Scientist: The target is aspartate-semialdehyde dehydrogenase from Rhodobacterales, possibly just one domain: MIRIGLAAAGLALTACAPVSLPERAATPTTRSVTLDEGGVQPSGTPLRIDFGRAQDGVIETMTRLQGAAPVEIARQTECGAGPVTAARWQNGLTLNFLDGDFRGWTMTGPGLSTPQGIFAGMARADMPDADFSGISPGTEFRAGGISGILDERGSEVRMIWAGTTCFQR

The starting binder is a nanobody: EVQLVESGGGVVQPGGSLRLSCAASGFTFSRNTMYWYRQAAGIERELIAMIFSGGFAGYVDSVKGRFTISRDNSENTMYLQMNSLRAEDTGLYYCARPSSSHDVTQYWGQGTLVTVSS

Where do they meet?

Colleague: The binder's CDR2 covers a target helix running from Gln55 to Arg64, its framework lies against target Val71 and Ile73, and CDR3 reaches target Arg75 and Gly100. Numbering is sequential along each chain, not an antibody scheme. All structures and binding outcomes here are computed, not measured.

Scientist: Take Tyr59Ser, Ser101Tyr and Val104Asp. The original residues respectively make a backbone hydrogen bond with target Ala69, touch target Gly100 and rest against target Arg75. Does this mutant bind less well than our starting template?

Colleague: Yes, far less well in the prediction, with no reliable placement. Aspartate might seem to suit arginine, but three simultaneous mutations hide its individual effect.

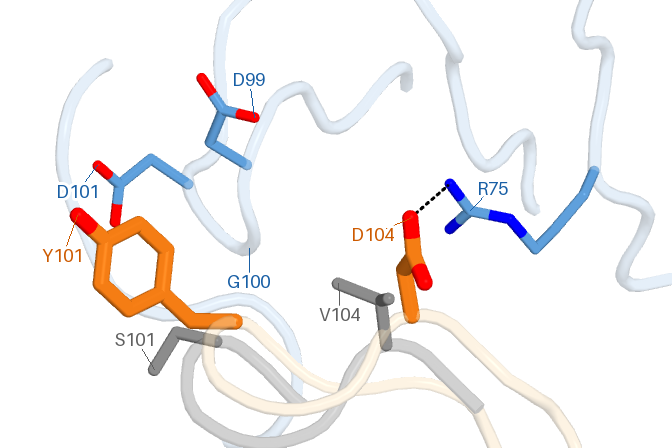
Ser101Tyr and Val104Asp near target Arg75 and Gly100, with old side chains gray, new ones orange and target residues blue. The close-ups each come from a single predicted structure, whose polar contacts are dashed; some don't hold up in repeat predictions, and the text doesn't count them.

Scientist: Binder Phe52 covers target Ile59, Glu60 and Thr63, while binder Phe56 meets target Thr63 and Arg64. Might Phe52Arg with Phe56Trp bind more poorly?

Colleague: Yes, much poorer binding is expected, and the pose is uncertain. Arginine may suit the nonpolar contact badly, or tryptophan may crowd the helix.

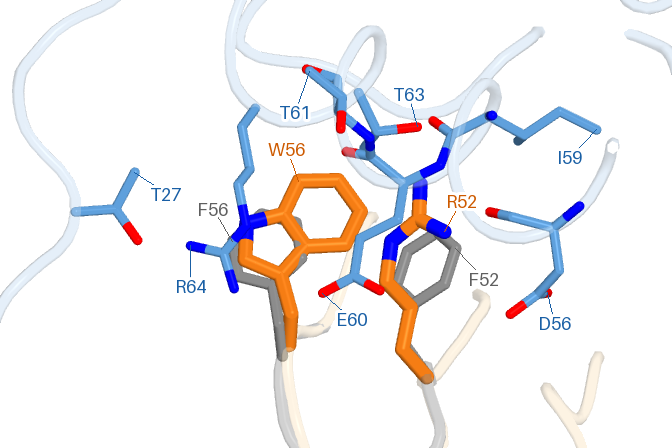
Phe52Arg and Phe56Trp, overlaid on the earlier pose, near target Ile59, Glu60, Thr63 and Arg64.

Scientist: Binder Gly58 grazes target Thr63 and Ala69. What follows from Gly58Tyr plus Val104Gly, which removes the side chain against target Arg75?

Colleague: Greatly reduced predicted binding, without a dependable pose. There may be no room for tyrosine, and glycine could loosen CDR3.

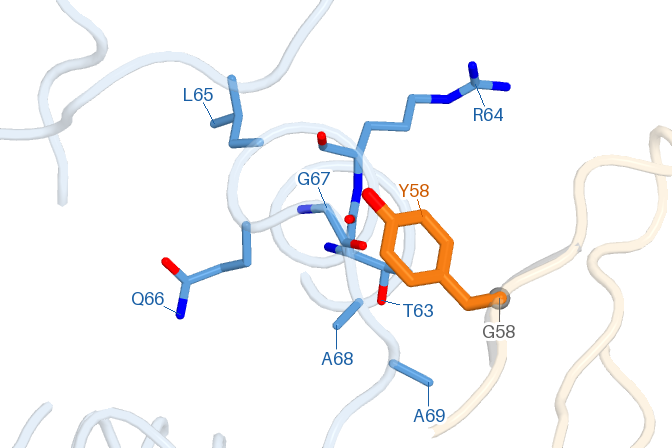
Gly58Tyr, overlaid on the earlier pose, near target Thr63 and Ala69.

Scientist: Binder Gly54 has no steady partner, whereas Phe56 lies on the target helix and Val104 on target Arg75. Does combining Gly54Ser, Phe56Tyr and Val104Thr weaken binding?

Colleague: No, predicted binding is far better, and this becomes the template. Ser54 hydrogen-bonds to target Glu60, Tyr56 keeps the packing against target Thr63 and Arg64, and Thr104 only brushes Arg75. The added bond plausibly helps, though this mutant alone cannot assign credit.

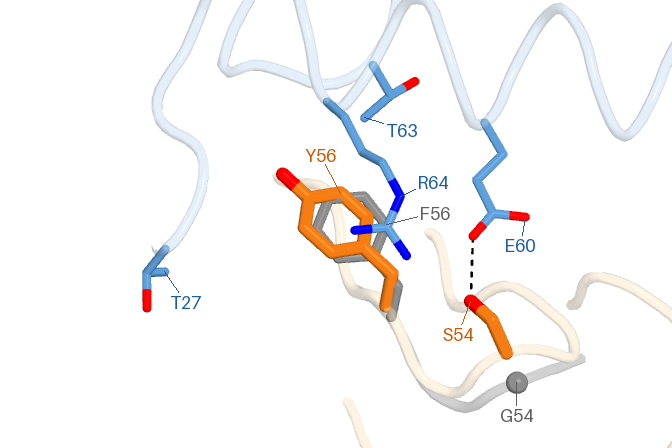
Phe56Tyr and Gly54Ser near target Glu60, Thr63 and Arg64.

Scientist: Binder Phe52 sits on the helix, and binder Ser99 has a backbone hydrogen bond to target Gln55. Might Phe52Trp with Ser99Lys bind more poorly?

Colleague: Yes, it should bind far worse, and no convincing complex emerges. Both replacements are larger, so either could overfill its space.

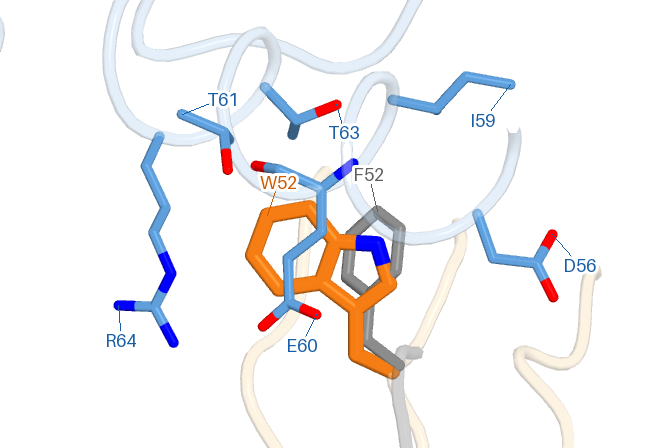
Phe52Trp, overlaid on the earlier pose, near target Ile59, Glu60 and Thr63.

Scientist: Binder Ser100 hardly reaches target Gly100. How would you summarise Ser100Asp?

Colleague: Essentially unaltered predicted binding, so the template stays. The aspartate finds no lasting partner, which probably explains why its charge matters little.

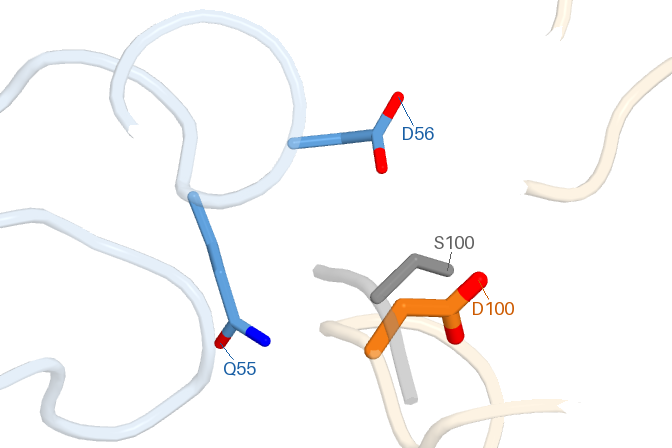
Ser100Asp with target Gln55 and Asp56.

Scientist: Binder Tyr56 rests against target Thr63 and Arg64. Does Tyr56Glu bind less well than the template?

Colleague: Yes, far less well by prediction, with no trustworthy pose. Glutamate could in principle pair with arginine, but the ring's broad packing surface seems more valuable. Nearby target Glu60 may also repel it.

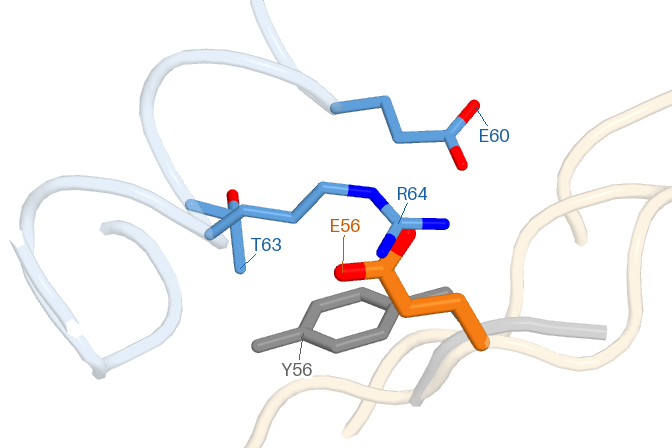
Tyr56Glu, overlaid on the earlier pose, near target Glu60, Thr63 and Arg64.

Scientist: In this template, binder Thr33 brushes target Asp56, and Tyr59 shares a backbone bond with target Ala69. Might Thr33Val with Tyr59Leu bind more poorly?

Colleague: Yes, a large loss is expected, and the placement is unclear. Valine removes a hydroxyl near an acid. Leucine can still make backbone bonds, but may support that stretch less well than tyrosine.

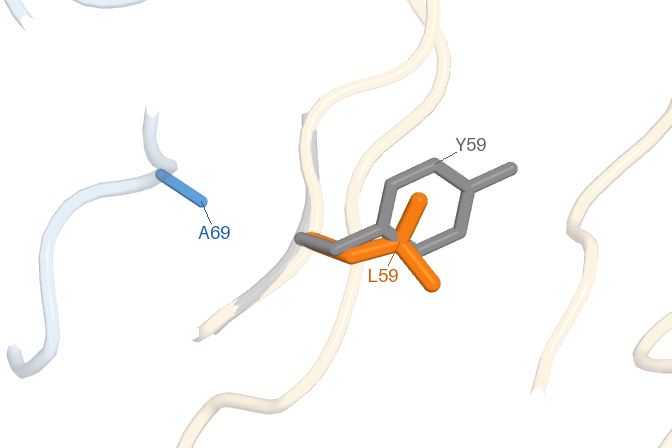
Tyr59Leu beside target Ala69.

Scientist: What is the consequence of Thr33Ile with Gly58Thr? The threonine lightly touches target Asp56, and the glycine target Thr63 and Ala69.

Colleague: Sharply reduced computed binding, with no settled pose. A greasy group beside aspartate could be costly, as could any side chain replacing this glycine.

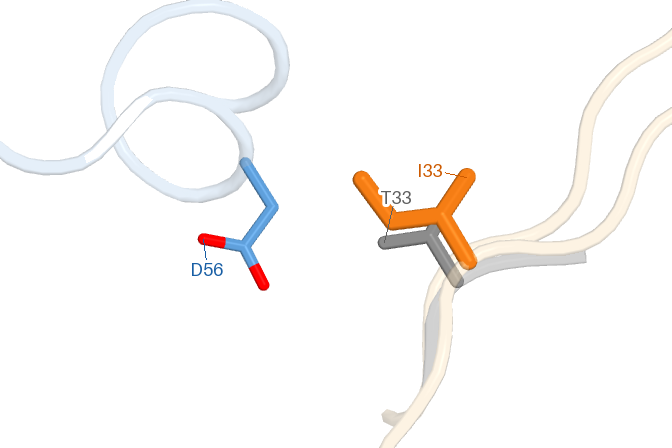
Thr33Ile beside target Asp56.

Scientist: Binder Phe52 packs along the helix, and Ser54 bonds to target Glu60. Does Phe52Met with Ser54Asn weaken binding?

Colleague: Yes, it is predicted to be far weaker, and its contacts cannot be trusted. Methionine lacks the flat ring, and asparagine may position its hydrogen-bond donor badly. Either could be responsible.

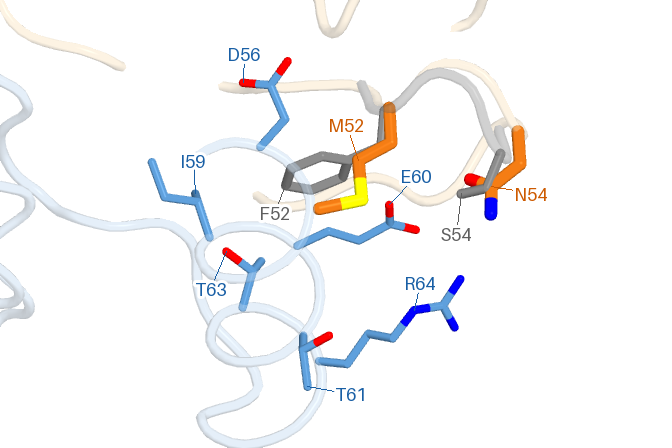
Phe52Met and Ser54Asn, overlaid on the earlier pose, near target Ile59, Glu60 and Thr63.

Scientist: Might Ser100Lys, replacing the serine that skims target Gly100, bind more poorly?

Colleague: No, modelled binding is similar, and the template stays. Lysine makes no steady contact. Binder Thr104 gains packing against target Arg75, while binder Ser101 leaves target Gly100. Tolerance of either charge suggests that binder position 100 is peripheral.

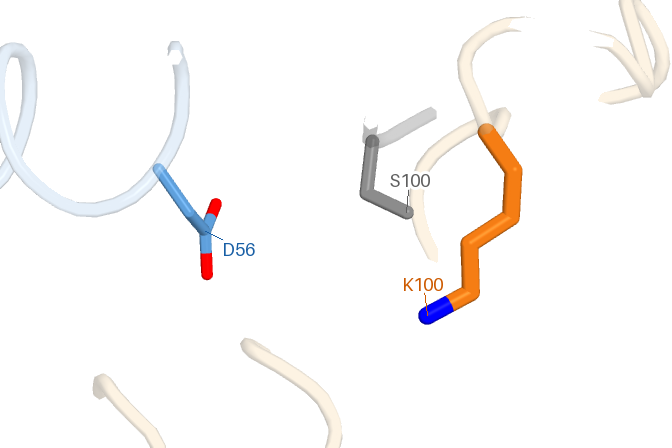
Ser100Lys with target Asp56.

Scientist: Binder Met50 nestles against target Ile59, Ala69 and Pro70, and binder Tyr59 bonds to that alanine's backbone. How would you sum up Met50Leu with Tyr59Phe?

Colleague: Greatly reduced predicted binding. Phe59 keeps the backbone bond, but Leu50 only grazes target Ala69, Pro70 and Ile73. Branched leucine probably lacks methionine's reach, although losing the tyrosine hydroxyl may also matter.

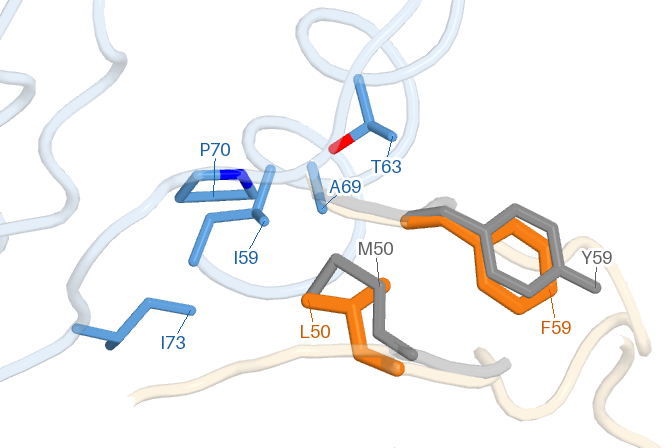
Met50Leu and Tyr59Phe near target Ile59, Ala69, Pro70 and Ile73.

Scientist: Binder Ser99 has its backbone bond to target Gln55. Does Ser99Thr bind less well?

Colleague: No, it is predicted to bind better and becomes the template. Thr99 itself has no steady contact, but binder Ser101 shifts from target Gly100 to target Asp99, and Thr104 settles against target Arg75. The added methyl may act indirectly by reshaping CDR3.

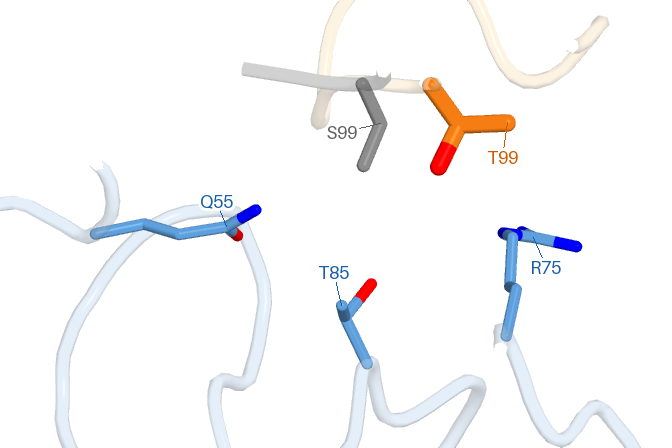
Ser99Thr with target Gln55, Arg75 and Thr85.

Scientist: Ser54Gly reverts the serine that bonds to target Glu60. Might it bind more poorly?

Colleague: Yes, poorer binding is expected. Glycine holds no steady contact, and this single mutation supports the idea that the hydroxyl's bond to the carboxylate contributes.

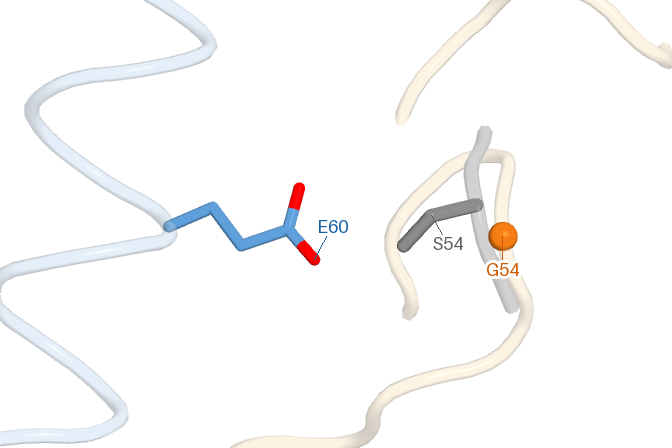
Ser54Gly beside target Glu60.

Scientist: Binder Tyr35 leans on target Ile73, and Thr104 on target Arg75. What is the effect of Tyr35Asn with Thr104Ser?

Colleague: Enhanced predicted binding, making this the template. Asn35 has no stable target contact, and Ser104 scarcely meets Arg75. However, binder Met50 now reaches Ile73, and Thr99 bonds to target Gln55 through both backbone and side chain. Binder Thr33 loses a hydrogen bond to target Asp56, while binder Tyr56 and Ser101 lose packing against target Glu60 and Asp99 respectively. Smaller side chains may let the interface resettle, but neither mutation can be credited alone.

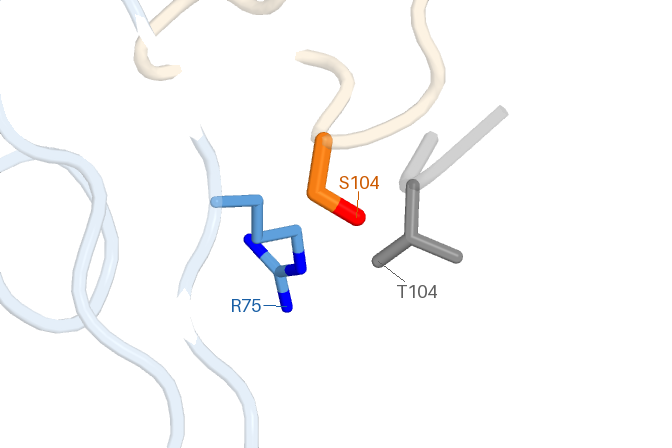
Thr104Ser beside target Arg75.

Scientist: Binder Tyr59 pairs with the backbone of target Ala69, and Ser104 just brushes target Arg75. Does Tyr59Asn with Ser104Arg bind less well?

Colleague: Yes, far less well in the prediction, with no credible placement. The two arginines may repel each other, or losing the tyrosine may unsettle CDR2.

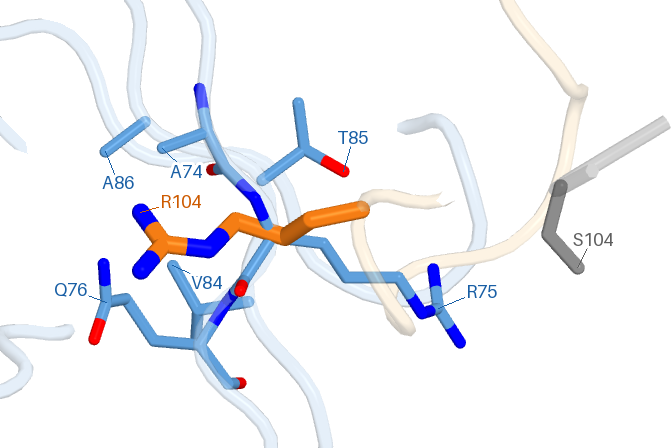
Ser104Arg, overlaid on the earlier pose, near target Arg75 and Thr85.

Scientist: Which design comes out best overall?

Colleague: The one carrying Tyr35Asn, Gly54Ser, Phe56Tyr, Ser99Thr and Val104Ser. Its interface is confidently modelled, and it is predicted to bind far better than the start: EVQLVESGGGVVQPGGSLRLSCAASGFTFSRNTMNWYRQAAGIERELIAMIFSSGYAGYVDSVKGRFTISRDNSENTMYLQMNSLRAEDTGLYYCARPTSSHDSTQYWGQGTLVTVSS

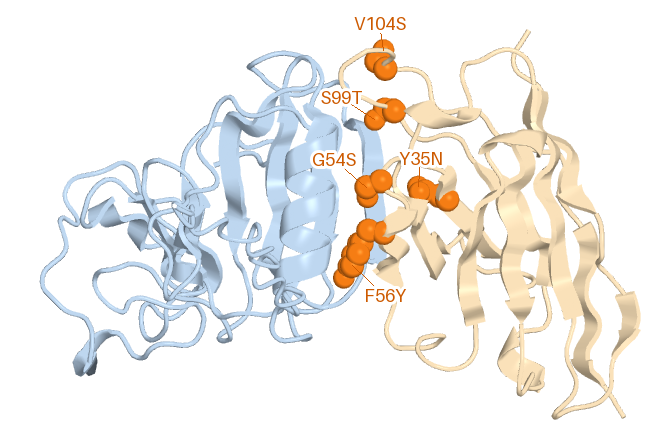
The final complex, with the target pale blue, the binder pale orange and side chains that differ from the start as orange spheres.

Scientist: So what does this target want from a binder?

Colleague: The predictions favor aromatic rings against the target helix, from binder Phe52 and Tyr56, with a small hydrogen-bond donor, Ser54, for target Glu60. Flexible, nonpolar Met50 spans target Ile59, Ala69, Pro70 and Ile73, while binder Tyr59 pairs backbones with Ala69. In the binder framework, Leu47 and Val60 cover target Ile73 and Val71, and Lys64 bonds to the backbone of target Gly67, though no mutant tests these three.

In CDR3, they favor Thr99 near target Gln55 and accept a small, neutral residue at 104, while position 100 tolerates either charge. They disfavor glutamate at binder position 56 and glycine at 54. Replacing binder Thr33, Met50, Phe52, Gly58 or Tyr59, or putting a charge at 99 or 104, also looks risky, though that evidence comes only from combined mutations.